# Mutating a minibinder against a DUF1871 domain-containing protein

A phenylalanine sits on a helix of the target, a DUF1871 domain-containing protein, with an isoleucine one turn away and acidic side chains on either side. Variants of an 83-residue minibinder were compared at this site. All structures and effects on binding were computed, and only experiments could confirm them.

Target sequence: MNQQKIEQIKSILKHWNPLGNAEHSIQDLNDYETEVDDIIFNLEIDYDFPEKSVTKNQLSKIVKEVLNQAFGLHLTNSECDAPSEEILKVLNHR

Starting binder: SSKDYYLERFERAKERGIDIDLFAILAKGYLVRRSKGVDLSNLGEQIKYYAELLENALKIEDPEERKKELEKIIDEVIDFLKQ

The two are predicted to dock like this:
Amino acid sequence: MNQQKIEQIKSILKHWNPLGNAEHSIQDLNDYETEVDDIIFNLEIDYDFPEKSVTKNQLSKIVKEVLNQAFGLHLTNSECDAPSEEILKVLNHR
Amino acid sequence: SSKDYYLERFERAKERGIDIDLFAILAKGYLVRRSKGVDLSNLGEQIKYYAELLENALKIEDPEERKKELEKIIDEVIDFLKQ
Repeated sequence: MNQQKIEQIKSILKHWNPLGNAEHSIQDLNDYETEVDDIIFNLEIDYDFPEKSVTKNQLSKIVKEVLNQAFGLHLTNSECDAPSEEILKVLNHR
Repeated sequence: SSKDYYLERFERAKERGIDIDLFAILAKGYLVRRSKGVDLSNLGEQIKYYAELLENALKIEDPEERKKELEKIIDEVIDFLKQ
């Protein structure tokens, strides 16, 4: 995974702002860098990405699980759909 | 819990034979994040110790030596997380 794609995904999560007002209280959030790494790791573990493609629904589930786990959120799959669609475009870009 | 989540993911990654450098980067990231919640405790010192071991091992230039050292440290981290 190249660093440019990582920075783009960090930007997507930052703009989406799933933490809301709590974002400023998370020490060393670093634009969700750890969570982006976790998303990529889970894509490889669960779906053999990038050797196999992933669907938006598969990515939404991973995004939901990573963020809920990391921050104690209660996101649903549907709440993660729009940012997951954006992330998937970055992941698939040549 | 976060610990149980990462333990399950790390064991799955080991089973799948995930690239050891990627595995180490993610394990270090988790440990660094975890250490900020338990700083200045015996647990926090142990977490920082493993994060430093991974960071230093990632700097090993010989790929075979790096892989061997990272595999050892990751096994120790998994055992530590089972505590």

Initially, binder F10, A13, F23 and L26, on the first two helices, surrounded that phenylalanine, target F41. Each trial mutated the best design so far and was judged against it.

## 1. Y5T and Y6R

Together, Y5T and Y6R were expected to hurt binding. On the binder's first helix, Y5 had hydrogen-bonded to target N42 and rested against Q69, while binder Y6 had hydrogen-bonded to target D38. The variant could not be placed reliably, leaving its contacts unknown, and the starting design was kept.

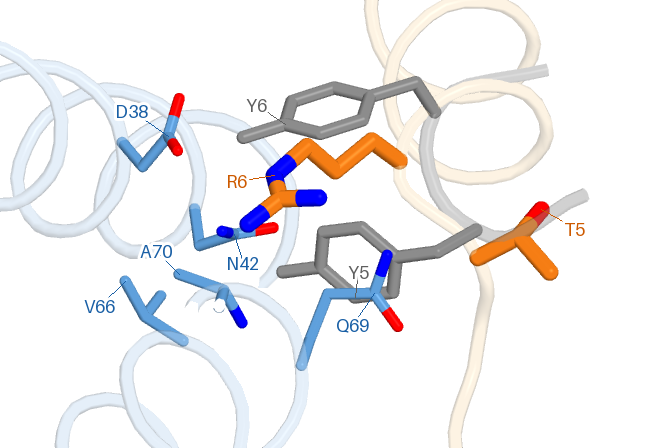
Y5T and Y6R overlaid on the earlier pose near target D38, N42 and Q69, with old side chains gray, new ones orange and target residues blue. In every panel, a dashed line is a polar contact in that particular model; only those that persist from model to model count as bonds in the text.

## 2. R16K and I25R

R16K with I25R was expected to help greatly. On the first helix, binder K16 preserved the arginine's hydrogen bond to the target I45 backbone, leaned against that residue and added a salt bridge to target D48. On the second, binder R25 paired with target D37, where isoleucine had made no lasting contact. Both new charge pairs plausibly contributed, although binder Y6 lost its bond to target D38. Both mutations were carried forward.

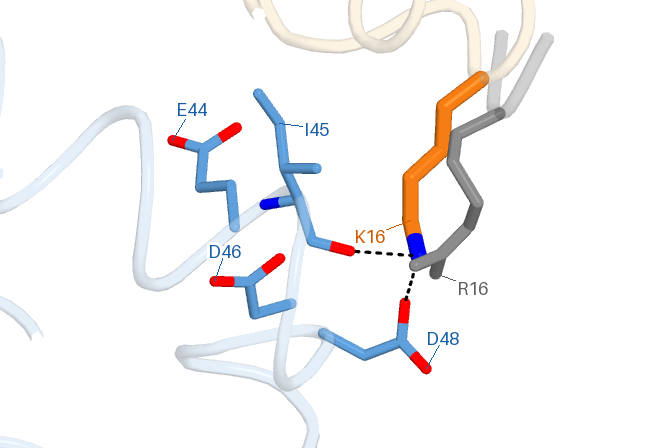
R16K beside target I45, D46 and D48.

## 3. I18M and F23I

I18M and F23I were expected to hurt considerably. In the binder loop after the first helix, M18 retained the contacts with target F41, E44 and I45. Binder I23, however, only grazed target F41, against which phenylalanine had rested. A side chain branched close to the backbone may fit poorly here, though its effect was not isolated.

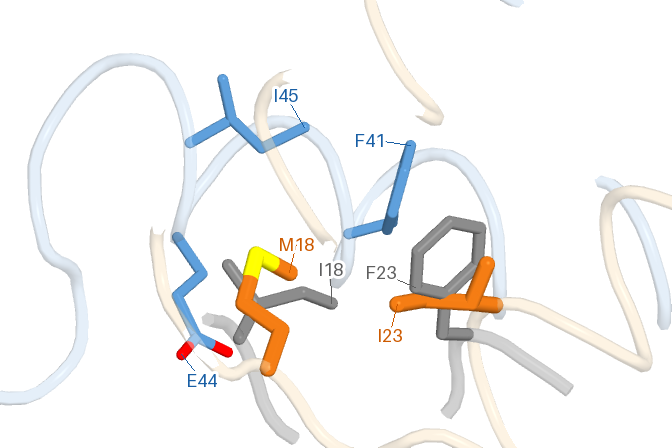
I18M and F23I near target F41, E44 and I45.

## 4. R9A and N56S

Combining R9A with N56S was expected to hurt badly. Binder R9 had formed a hydrogen bond to target N42 and a salt bridge to D46, neither possible for an alanine side chain. Binder N56, on the third helix, had no stable target contact. Losing the arginine was thus the likelier cause, but no dependable complex emerged.

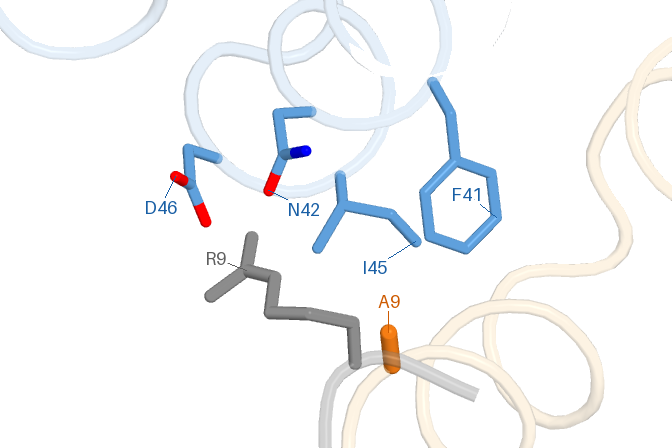
R9A beside target N42 and D46.

## 5. L26R and K36S

The pair L26R and K36S was expected to help. Binder R26 lay against target D38 and F41, as leucine had, and added a salt bridge to D38. Arginine probably suited this boundary because its hydrocarbon stem can cover a ring while its tip meets an acid. In a binder loop, K36S gave up a salt bridge to target D28, leaving slight contact with Q27. Elsewhere, binder Y6 gained a hydrogen bond to the target A70 backbone. Both mutations were retained.

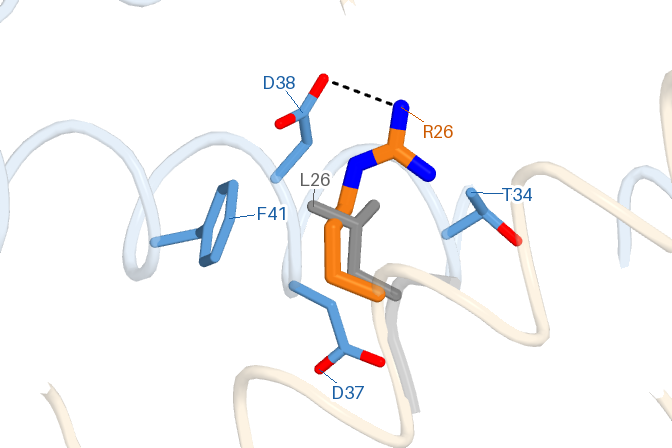
L26R beside target D37, D38 and F41.

## 6. Y6L and L22Y

Y6L with L22Y was expected to hurt substantially. Binder L22 had nestled among target D37, I40, F41 and E44, whereas the bulkier tyrosine met only F41. Binder L6 lacked the hydrogen bond to target A70, and binder F10 lost contact with target F41. Either mutation could have been responsible.

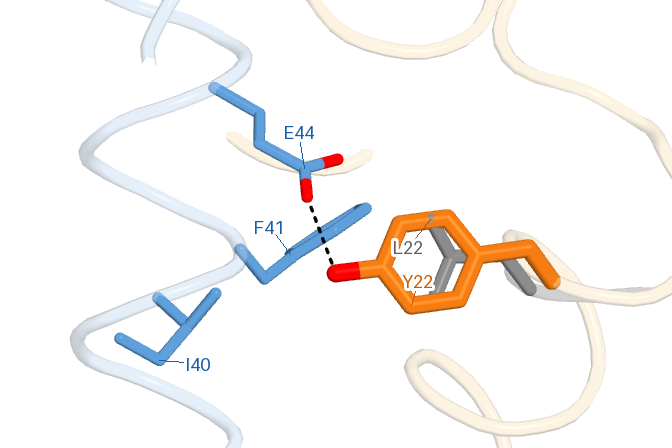
L22Y near target I40, F41 and E44, with the old binder overlaid on the new pose.

## 7. Y5L and R25H

Introducing Y5L and R25H was expected to hurt severely. Binder Y5 had lain against target E65 and Q69, and binder R25 had paired with target D37. Leucine offers less surface than tyrosine, and histidine is mostly uncharged, but without a trustworthy pose these explanations remained tentative.

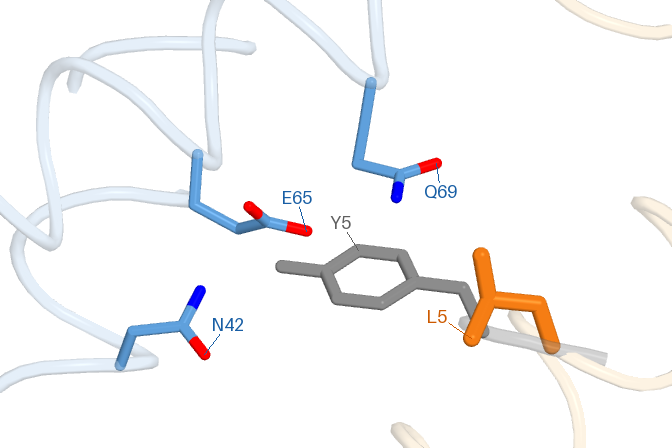
Y5L overlaid on the earlier pose near target N42, E65 and Q69.

## 8. I18L and D19V

The neighbouring mutations I18L and D19V were expected to hurt greatly. Binder I18 had touched target F41, E44 and I45, while binder D19 scarcely reached target E44. The loop's shape may have changed, but the complex was too uncertain for contacts to explain the result.

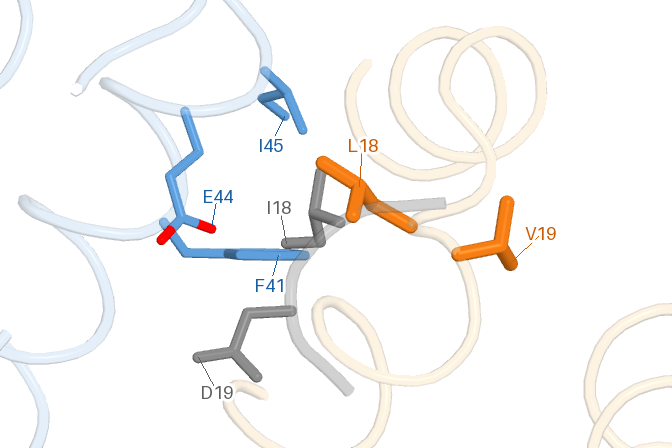
I18L and D19V near target F41, E44 and I45.

## 9. R12I and I18N

R12I and I18N were expected to hurt by a wide margin. Binder I12 made fuller contact with target I45 than arginine had. Binder N18 hydrogen-bonded to target E44 but no longer touched F41 or I45, suggesting that a polar bond was a poor exchange for nonpolar cover.

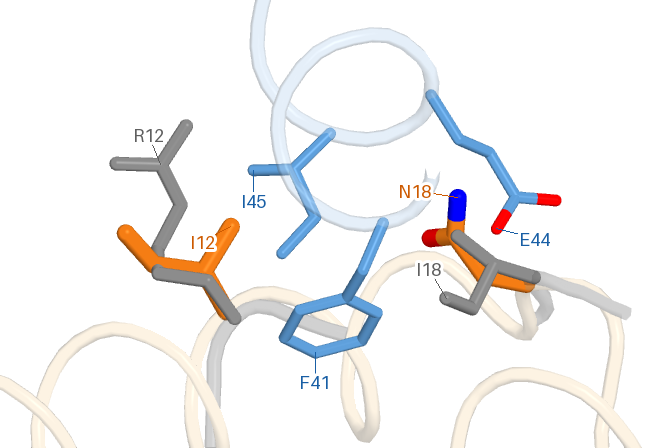
R12I and I18N beside target F41, E44 and I45.

## 10. L22E and S41E

L22E with S41E was expected to hurt heavily. Binder E22 abandoned leucine's contacts and brought a negative charge near target E44, where repulsion was likely. The salt bridge from binder R25 to target D37 also vanished. The binder's own position 41, in a loop, made no lasting target contact before or after.

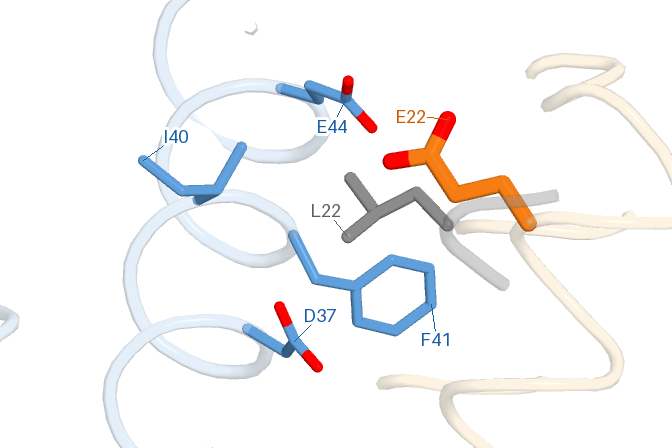
L22E among target D37, I40, F41 and E44.

## 11. F23L and R25Q

Together, F23L and R25Q were expected to help. Binder L23 stayed against target F41, which isoleucine had hardly reached. Binder Q25 lost the salt bridge to target D37, but binder R26 now paired with both D37 and D38 of the target, perhaps compensating. Binder S2 also gained a hydrogen bond to the target Q69 backbone. Neither mutation could be credited alone, and both entered the best design so far.

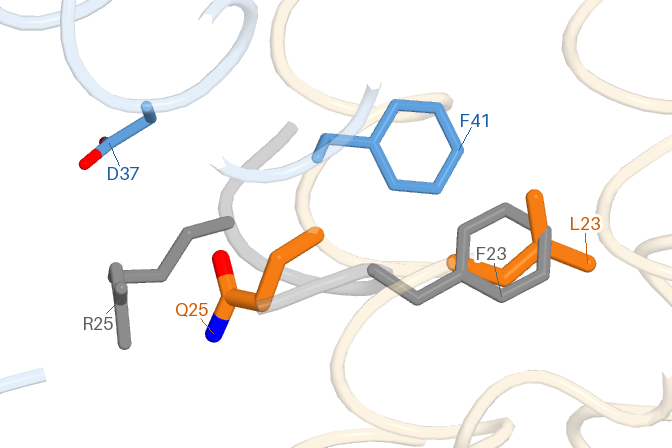
F23L and R25Q beside target D37 and F41.

## 12. S2T and Y5I

S2T and Y5I were expected to hurt markedly. Binder T2 touched target Q69 without serine's hydrogen bond, and binder position 5 shifted from target Q69 to E65. Binder F10 and A13 both lost contact with target F41, suggesting that the first helix had settled differently.

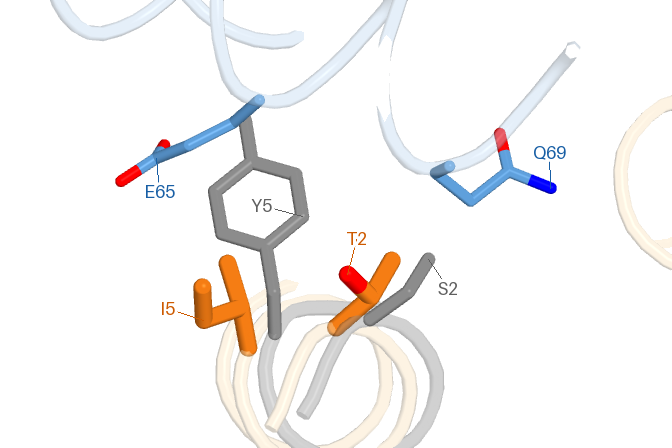
S2T and Y5I near target E65 and Q69, with the old binder overlaid on the new pose.

## 13. R9Y and R26Y

Making both R9Y and R26Y was expected to hurt greatly. Binder Y9 hydrogen-bonded to target D46, and binder Y26 to target N42, but the arginines' salt bridges to target D37, D38 and D46 were gone. Neutral rings apparently could not replace those charges, despite remaining in contact.

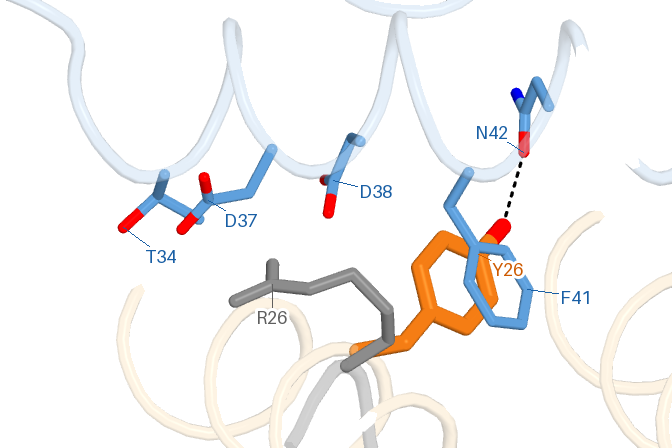
R26Y near target D37, D38, F41 and N42.

## 14. R26W and R33E

R26W with R33E was expected to hurt badly. Binder W26 hydrogen-bonded to target D38 and covered F41 and I45, but could form no salt bridges. Further along the second helix, binder R33 had hydrogen-bonded to target T34 and paired with E35, whereas glutamate merely brushed T34. Losing positive charge along this acidic stretch was a probable cause.

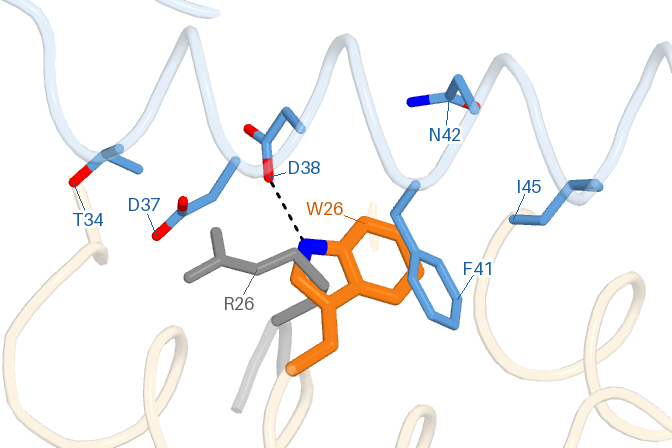
R26W beside target D38, F41 and I45.

## 15. S2N and S36Q

S2N and S36Q were expected to make little difference. Binder N2 kept the hydrogen bond to the target Q69 backbone. Binder Q36 reached target Q27 more fully than serine and hydrogen-bonded to D28, yet these contacts brought no evident gain. Neither mutation was adopted.

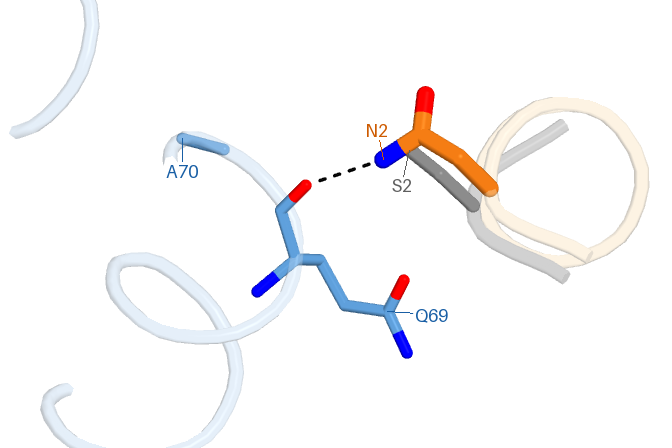
S2N beside target Q69 and A70.

## 16. Y6F and R33L

The combination of Y6F and R33L was expected to hurt severely. Binder Y6 had only skimmed target D38, V66, Q69 and A70, while leucine could not reproduce the polar bonds from binder R33 to target T34 and E35. This pointed tentatively to R33L, although no reliable pose was obtained.

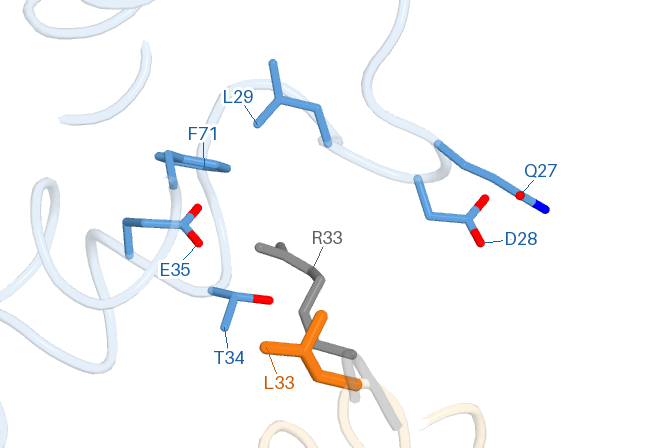
R33L near target D28, T34 and E35.

## 17. R9Y and R26Q

R9Y paired with R26Q was expected to hurt considerably. The binder's placement was uncertain, but neither neutral side chain could preserve the salt bridges to target D37, D38 and D46. As in trial 13, lost charge was a reasonable explanation.

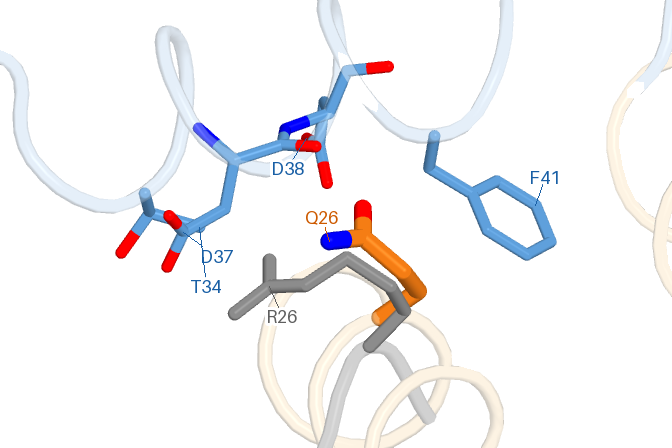
R26Q beside target D37, D38 and F41.

## 18. R26M and R33P

R26M and R33P were expected to hurt greatly. They removed the binder's charged partners for target E35, D37 and D38, and proline may also have distorted the second helix. No credible complex was available to separate these possibilities.

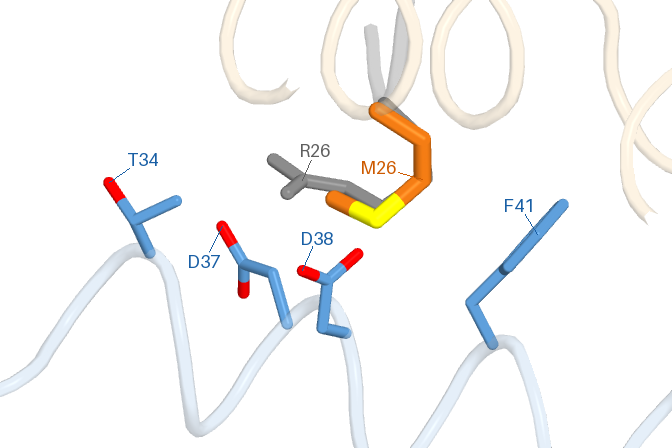
R26M near target T34, D37, D38 and F41.

## What the predictions favored

The best design overall came from trial 11. It differed from the start by R16K, F23L, I25Q, L26R and K36S, and was predicted to bind far better, with a confidently modelled interface.

Final binder: SSKDYYLERFERAKEKGIDIDLLAQRAKGYLVRRSSGVDLSNLGEQIKYYAELLENALKIEDPEERKKELEKIIDEVIDFLKQ

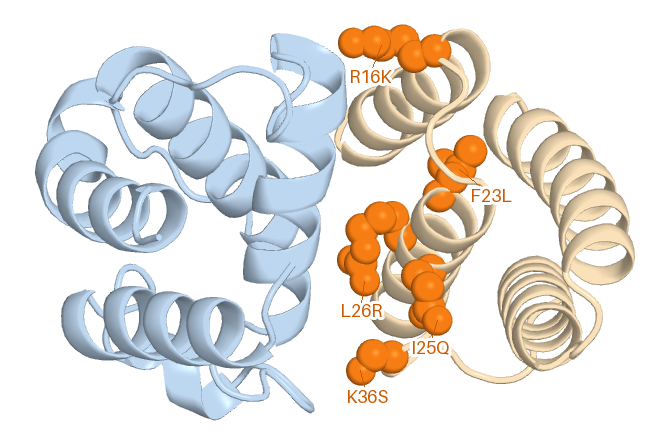
The final complex, with the target pale blue, the binder pale orange and side chains that differ from the start as orange spheres.

The predictions favored nonpolar cover for target F41 and I45, supplied by binder F10, A13, L22 and L23, with binder I18 alongside against target E44. Around this patch they favored long, positively charged side chains: binder R9 for target N42 and D46, K16 for target D48, R26 for target D37 and D38, and R33 for target T34 and E35. Charge at binder position 25 appeared dispensable once R26 reached the same acid. Near target Q69, the preferred binders had tyrosine at position 5 and serine or asparagine at position 2.

Because mutations came in pairs, the cautions remained inferences. The predictions disfavored removing the binder's arginines at 9, 26 or 33, placing an acid or a large ring at 22, replacing Y5, Y6 or I18, and using isoleucine at 23.